# Shaping a helical minibinder against RimP

This site on the ribosome maturation factor RimP, from Bacteroidota, posed a mixed chemical problem. Loops with exposed backbone groups lay beside charged side chains and a hydrophobic chain end, so a binder had to cover greasy surface without burying polar atoms unpaired.

Target sequence: MITKERILELAQEHLKDSPRFLVELRVTSDNQIELFIDGDENVSIDECVDLSRHIEFSLDRETEDFALSVSSAGLDLPLKFIRQYPKYIGENFLLKLKSGEQLLVRLEKVSEQEITVVPLGLNPNAKKGTQKKYIQGTPLNLTLDLIEESKIEITF

Starting minibinder: MTVEEFLQKLFERFPEVFAELGVATEEERAAFRAAFEKDPSVLKTIYRAMRGSSQDQRELLDLYREYARDQ

Co-folded model of the target and the binder:
Amino acid sequence: MITKERILELAQEHLKDSPRFLVELRVTSDNQIELFIDGDENVSIDECVDLSRHIEFSLDRETEDFALSVSSAGLDLPLKFIRQYPKYIGENFLLKLKSGEQLLVRLEKVSEQEITVVPLGLNPNAKKGTQKKYIQGTPLNLTLDLIEESKIEITF
Amino acid sequence: MTVEEFLQKLFERFPEVFAELGVATEEERAAFRAAFEKDPSVLKTIYRAMRGSSQDQRELLDLYREYARDQ
């Protein structure tokens, strides 16, 4: 009764014609449902709650047992769509390219299906406390189809 | 801003997140401050607790970056 296709349908009904969109849906065999959304701007808890209510209202708990979690695709989920990138200009990313190469970069620009990034190398002198943490490389333009995985790298 | 000002802003802005992680009383907040001063990466735990709101995650990050810039 509860299928990934059914959950996709309900989510897309709610998100249709909005600045929010589905990024990832995970459904386990014991009906643990994780749904991740993103938006043109950062996503609030209220937006996640609204979608959660829509899906729960459309499912009948009297006949089906499930657990639903709706979250924003925050900085801990890999990016999948070019639409996700503009709000993260200036952030660091760990990129895994389809070539197998891994790069730490800073996102500088976003265009239609292409990003411009600046590779970052660790500065061995940064431990001395007087040097920048990273040495910047030559900017690169990458089309999204060259990227296997793109994760935001947050440090505190 | 100072570390005290920064942490006070966090406690005032996200009291429920901190309380869920066992940081609500004055004693617990003092312990958190001590841990933060030793290693700012303890904020990753607070950040992950905001998983349902990238808006809150962004606010935490922006406030930390403002604090860190003055250090």

All structures were modelled, and each verdict on binding was a prediction from a computed interface, never a measurement. A script chose the substitutions, applying each trial to the current lead.

## The binder's fourth and fifth helices and their connecting loop

Trial 1 was Y47M+R51Q. The binder's Tyr47 lay against target Leu75 and Phe156 and hydrogen-bonded to the Leu75 backbone, while Arg51 bonded through its backbone to target Ser72. Predicted binding was about unchanged, so the starting design stayed. Both bonds disappeared, but Met47 added target Ile154 and the binder's Gln57 met Leu75, perhaps compensating.

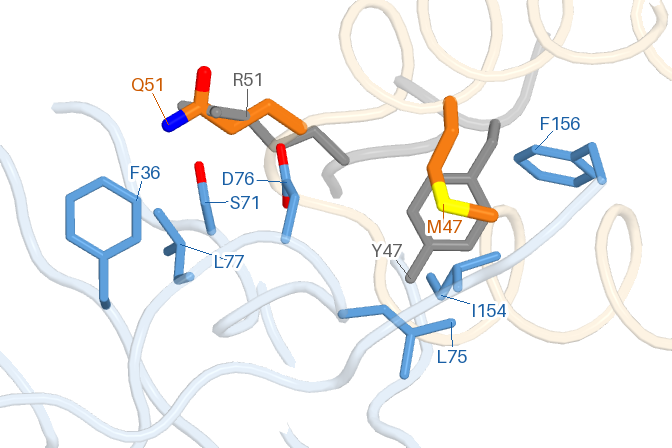
Y47M+R51Q near target Ser71, Leu75, Ile154 and Phe156, with old side chains gray, new ones orange and target residues blue. These views use one predicted model apiece and draw its polar contacts as dashes; the description keeps to bonds found in a majority of the models.

In trial 2, L61F replaced a fifth-helix leucine resting on target Ile154 and Phe156. The variant was expected to be a weaker binder. The ring also reached target Leu75, but the binder's Asp62 now sat near target Glu91, and repulsion may have outweighed the extra packing.

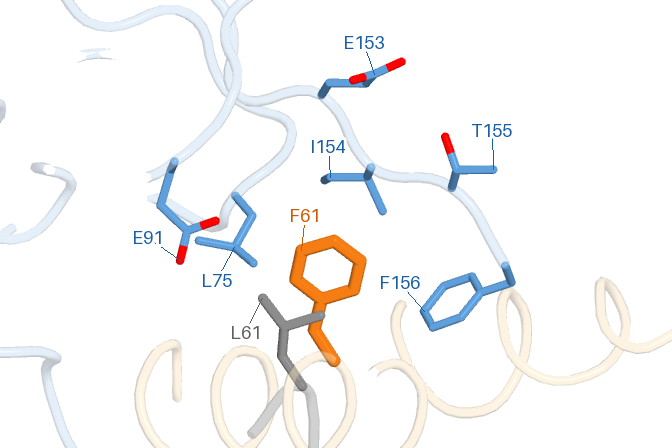
L61F beside target Leu75, Glu91, Ile154 and Phe156.

Trial 3 combined G52H+S54N. The loop's Gly52 only grazed the target, and Ser54, at the start of the fifth helix, hydrogen-bonded to target Val43 and Ser72. A stronger binder was expected, and it became the current lead. His52 bonded to target Ser71 and the Ser72 backbone, while Asn54 added bonds to target Asp38 and the Ala73 backbone. The binder's Ser53 also engaged the backbone of target Val43 and Ile45. Better pairing of polar groups probably helped, though neither substitution was isolated.

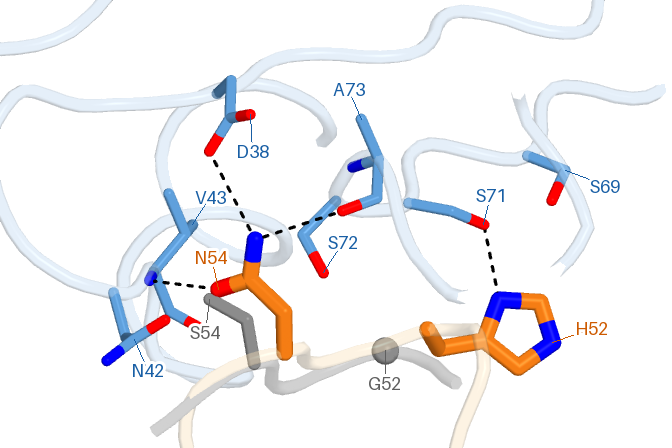
G52H+S54N among target Asp38, Val43, Ser71, Ser72 and Ala73.

S53Y+N54D+Y64F followed in trial 4, altering those Ser53 and Asn54 contacts and a tyrosine lying on target Phe156. This was expected to be a weaker binder. Phe64 kept its packing, but Tyr53 lost the backbone bonds. Asp54 gained a salt bridge to target Lys87 while facing the negative Asp38, plausibly a poor exchange.

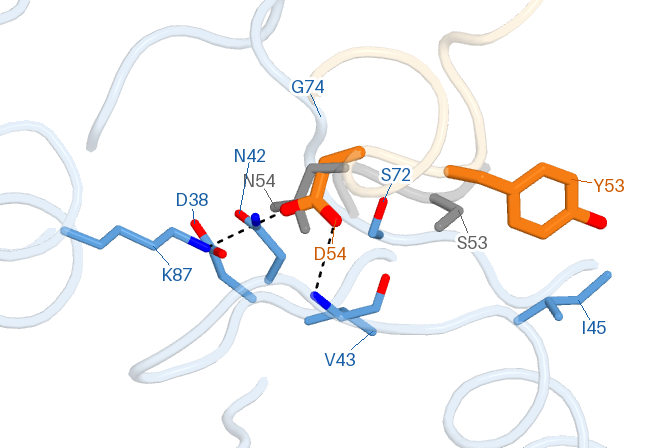
S53Y+N54D near target Asp38, Val43, Ile45 and Lys87.

Trial 5 tested Q55Y+Q57H. The binder's Gln55 lay on target Asn42 and Ser44 and shared a backbone bond with Val43, whereas Gln57 skimmed target Gly74 and Leu75. Modelling pointed to a much weaker binder. No reliable complex emerged, leaving the cause unclear.

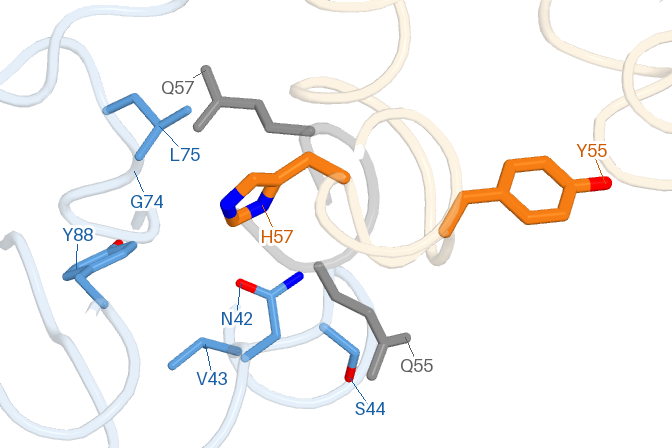
Q55Y+Q57H near target Asn42, Ser44, Gly74 and Leu75.

Trial 6, S53H+R65V, removed the serine bonded to target Val43 and Ile45 and an arginine salt-bridged to target Glu91. The variant was expected to be a far weaker binder. It could not be placed with confidence, and either loss might have mattered.

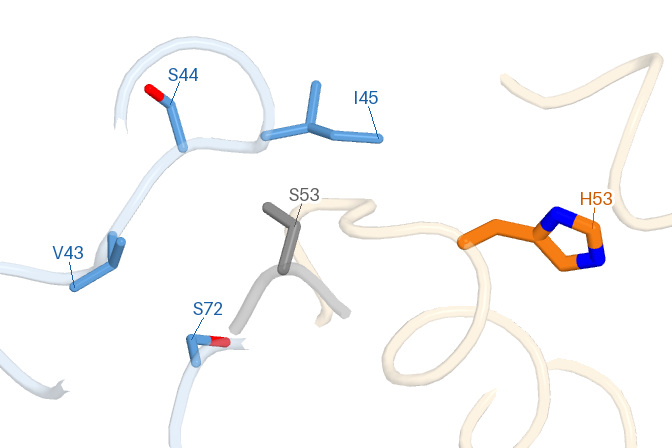
S53H near target Val43, Ser44 and Ile45, with the variant laid onto the earlier design's pose.

## Around the rim and the target's C-terminus

In trial 7, R51K+L61V changed residues with only faint contacts: Arg51 with target Ser71 and Ser72, and Leu61 with target Ile154 and Phe156. The prediction hardly moved, and the current lead stood. Lys51 remained marginal, while Val61 settled against the same hydrophobic pair without evident benefit.

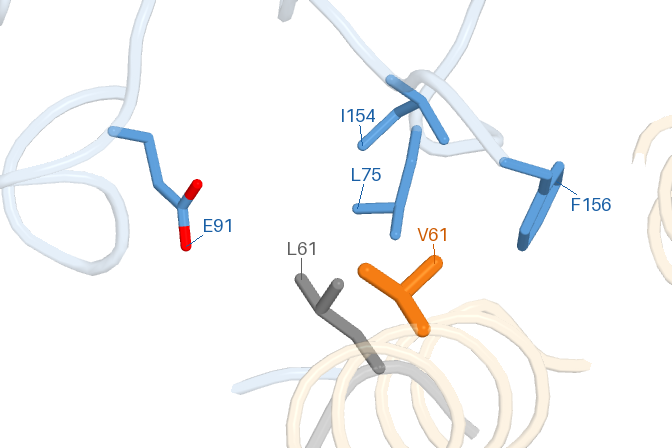
L61V near target Leu75, Ile154 and Phe156.

Trial 8 changed that lightly engaged arginine alone, with R51N. An equally strong binder was expected, so it was not kept. Asn51 also just brushed target Ser71 and Ser72, suggesting that the positive charge contributed little.

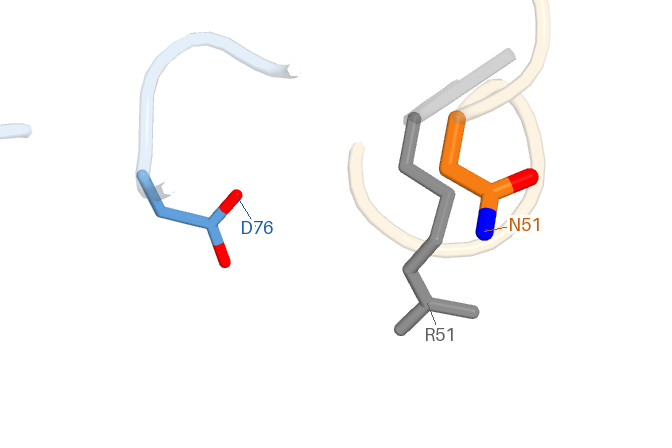
R51N near target Asp76.

Trial 9 paired L43V+Y64M, at binder residues that both leaned on target Phe156. Predicted binding stayed similar, and neither was retained. Both replacements still met the ring, which apparently accepted varied hydrophobic partners.

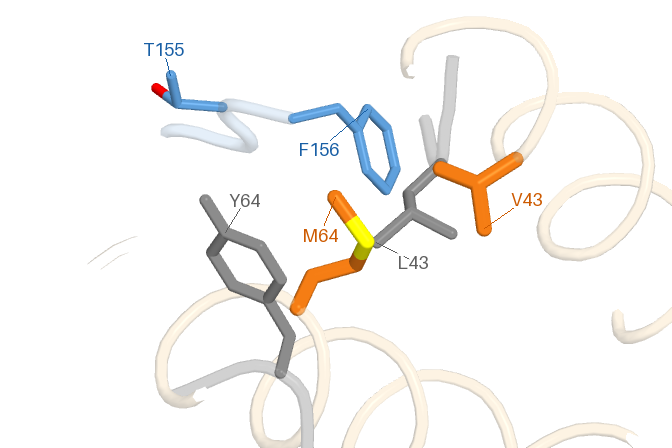
L43V+Y64M beside target Thr155 and Phe156.

Trial 10 applied L61F to the current lead, whose Leu61 was only loosely in touch with target Ile154 and Phe156. It was expected to be a stronger binder and was carried forward. Phe61 packed against Ile154, and the binder's Arg58 gained hydrogen bonds to target Asn42 and the Lys87 backbone. Since the same substitution had hurt in trial 2, G52H+S54N may have seated the helix in a way that suited the ring.

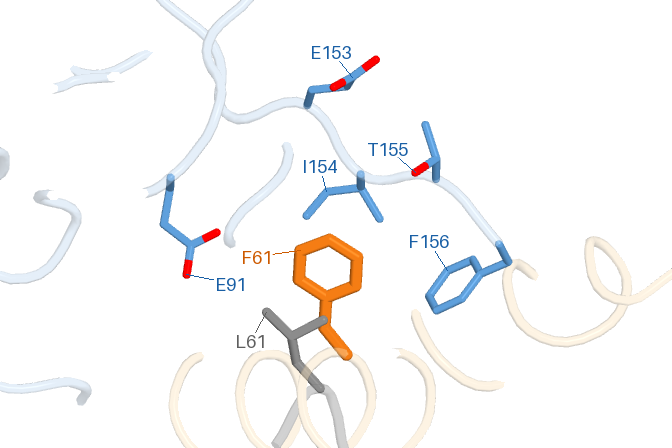
L61F near target Glu91, Ile154 and Phe156.

## The scaffold and the target's Leu75 loop

A30E, in trial 11, changed a third-helix alanine with no lasting target contact. The variant was expected to bind about as well and was set aside. Glu30 likewise stayed clear of RimP, which probably explained the indifference.

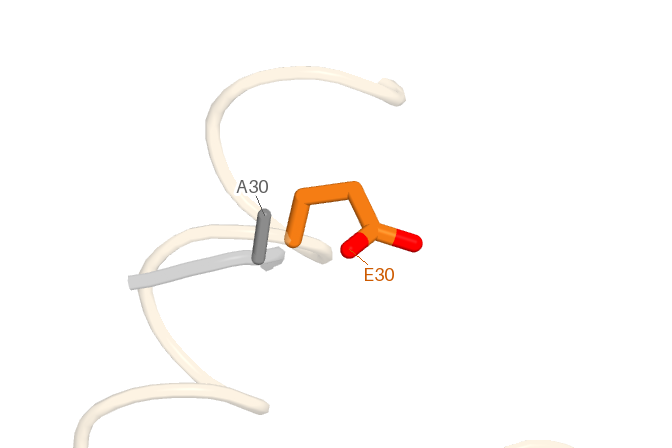
A30E, with no target residue close enough to be drawn.

Trial 12 was Q57K. The binder's Gln57 now rested on target Leu75 and hydrogen-bonded to its backbone. A much weaker binder was expected. Lys57 formed a salt bridge with target Asp76, but the Leu75 contacts vanished, as did bonds from the binder's Asn54 and Arg58 to target Asn42. The new charge pair apparently could not repay that disruption.

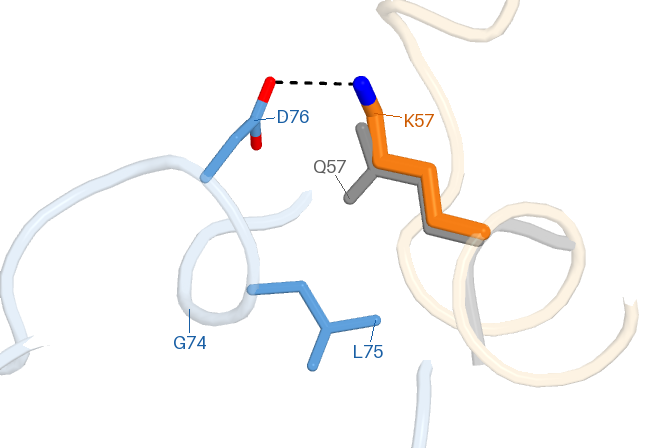
Q57K beside target Gly74, Leu75 and Asp76.

Trial 13 introduced L7F+Y47W+R48H. The binder's Leu7 and Arg48 had no persistent contacts, while Tyr47 covered target Leu75, Asp76, Ile154 and Phe156 and bonded to the Asp76 backbone. The result was expected to be a stronger binder, so all three entered the current lead. Trp47 covered the same patch and bonded to the Asp76 side chain, while Phe7 and His48 stayed off the target. The indole's broad face and NH donor offered a plausible explanation, but tryptophan was never tested alone.

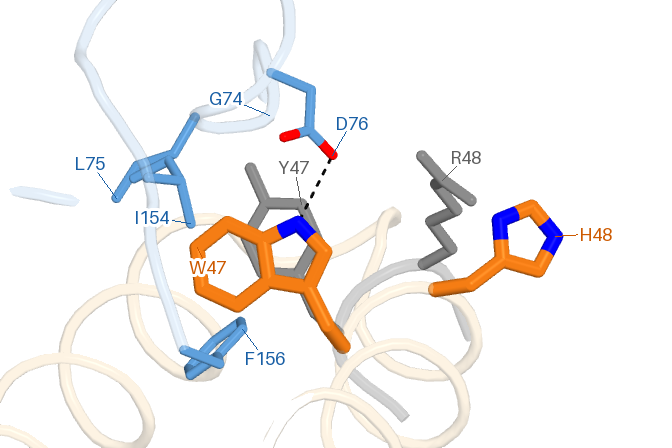
Y47W+R48H near target Leu75, Asp76, Ile154 and Phe156.

## The binder's loop and fifth helix

Trial 14 made S53L+L60I+F61V. Ser53 bonded to the target's Val43 backbone and touched Ile45, Leu60 grazed target Phe156, and Phe61 lay on target Ile154. This was expected to be a far weaker binder. The pose shifted: Leu53 and Ile60 made no stable contact, and the binder's His52 lost target Ser71 and Ser72. New salt bridges to target Asp76 and Glu153 seemingly could not replace the loop's grip.

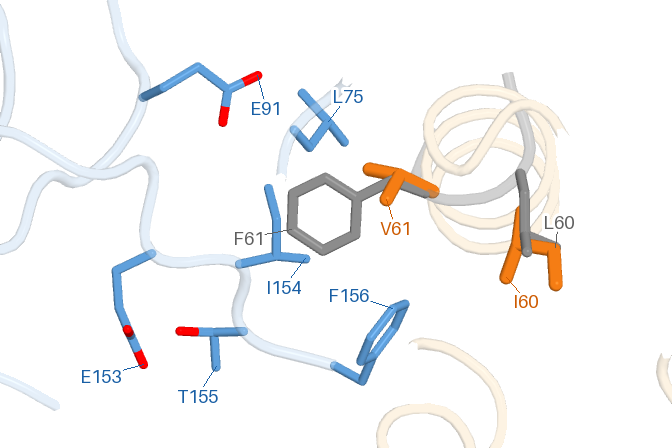
L60I+F61V near target Leu75, Ile154 and Phe156.

In trial 15, N54R+Q55A+F61W replaced the asparagine bonded to target Asp38, Asn42 and nearby backbone, the glutamine lying along target Asn42 to Ser44, and the ring on target Ile154. The prediction was for a much weaker binder. No trustworthy pose was found; crowding by arginine or tryptophan was possible but unproven.

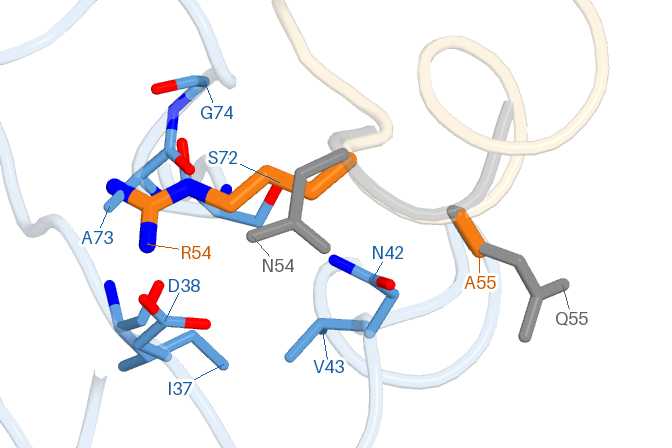
N54R+Q55A near target Asp38, Asn42, Val43 and Ser72, with the variant laid onto the earlier design's pose.

Trial 16 isolated N54S, shortening the side chain that linked target Asp38 and Asn42 with the stretch from Ser72 to Leu75. A far weaker binder was expected. Ser54 kept bonds to target Val43 and Ser72 but lost those to Asp38, Asn42 and Ala73. Serine was probably too short to span the pocket.

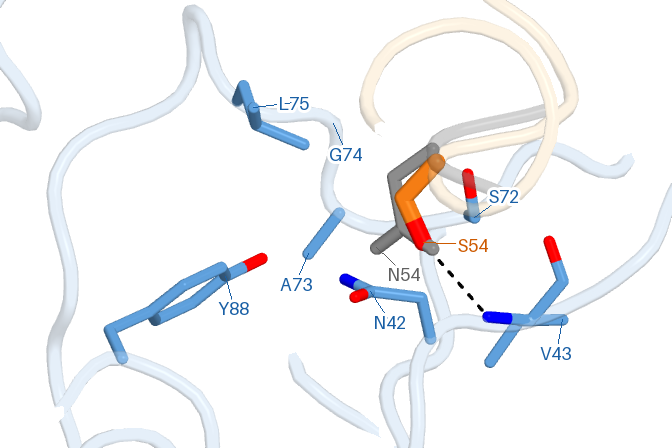
N54S among target Asn42, Val43, Ser72 and Ala73.

L43A+F61G, in trial 17, trimmed the binder's side chains on target Phe156 and Ile154, respectively. The variant was expected to be a much weaker binder. Ala43 still reached Phe156, but Gly61 scarcely met Ile154, and the binder's Asn54 lost its packing against target Ala73 to Leu75. Lost bulk, or glycine loosening the helix, could have been responsible.

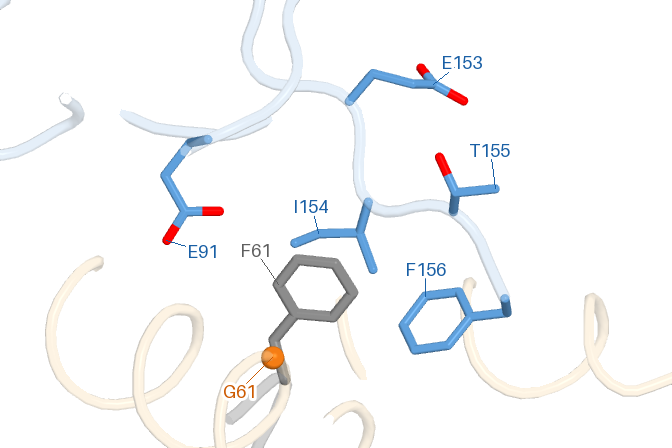
F61G near target Glu91, Ile154 and Phe156.

Trial 18 was R58H. The binder's Arg58 salt-bridged to target Glu91, bonded to Asn42 and the Lys87 backbone, and lay against Leu75 and Tyr88. It gave what was expected to be a weaker binder. His58 still hydrogen-bonded to Asn42 and Glu91, but the salt bridge and Lys87 bond were gone, suggesting that arginine's charge and reach mattered.

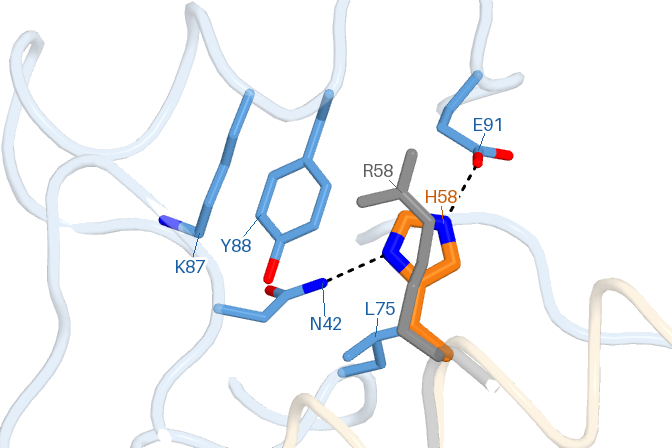
R58H among target Asn42, Lys87, Tyr88 and Glu91.

Trial 19 used N54Q+R58M, changing the binder residues that reached target Asp38 and Glu91, respectively, and shared Asn42. This pair was expected to make a far weaker binder. Gln54 found target Lys87 and Tyr88 but lost its packing along Ser72 to Leu75, and Met58 kept only packing contacts. The binder's His52 and Ser53 also lost bonds to the target's backbone, so the polar network probably slipped out of register.

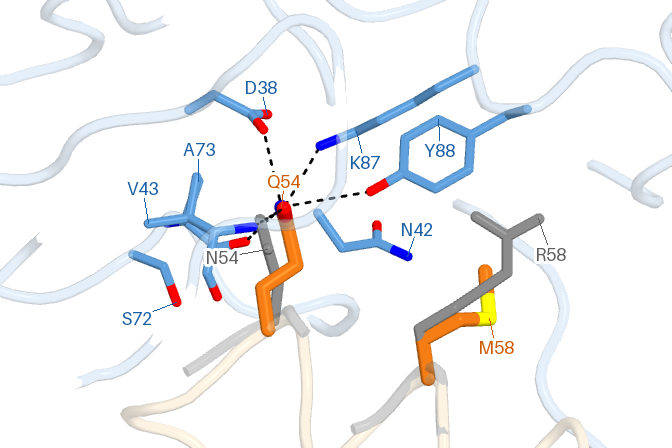
N54Q+R58M near target Asp38, Asn42, Lys87 and Tyr88.

## The whole interface

The best design came from trial 13 and carried L7F+Y47W+R48H+G52H+S54N+L61F. It had a confidently modelled interface and was expected to be a much stronger binder than the starting design.

Final sequence: MTVEEFFQKLFERFPEVFAELGVATEEERAAFRAAFEKDPSVLKTIWHAMRHSNQDQRELFDLYREYARDQ

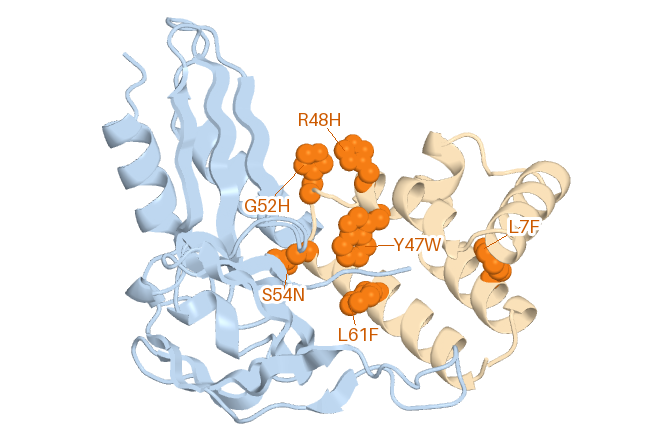
The final complex, with the target pale blue, the binder pale orange and side chains that differ from the start as orange spheres.

The predictions favored a precisely fitted polar core. Binder position 54 did best as asparagine, between target Asp38, Asn42 and the Ser72 loop; shortening it to serine was costly, and variants with longer or charged residues there also fell. Around it, the models favored His52 against target Ser71, a small Ser53 and Gln55 along the target's Val43 backbone, neutral Gln57 at target Leu75, and a long, positive Arg58 reaching target Glu91. Support for positions 52, 53 and 55 came only from combined substitutions.

Beside that core, the predictions favored aromatic cover from Trp47 over target Leu75, Ile154 and Phe156, and from Phe61 on Ile154 once His52 and Asn54 were present. Binder positions 43 and 64 tolerated other hydrophobic residues, and 30 and 51 appeared permissive. The computed results argued against bulky replacements for Ser53, stripping away hydrophobic cover, and trading well-placed hydrogen bonds for new salt bridges.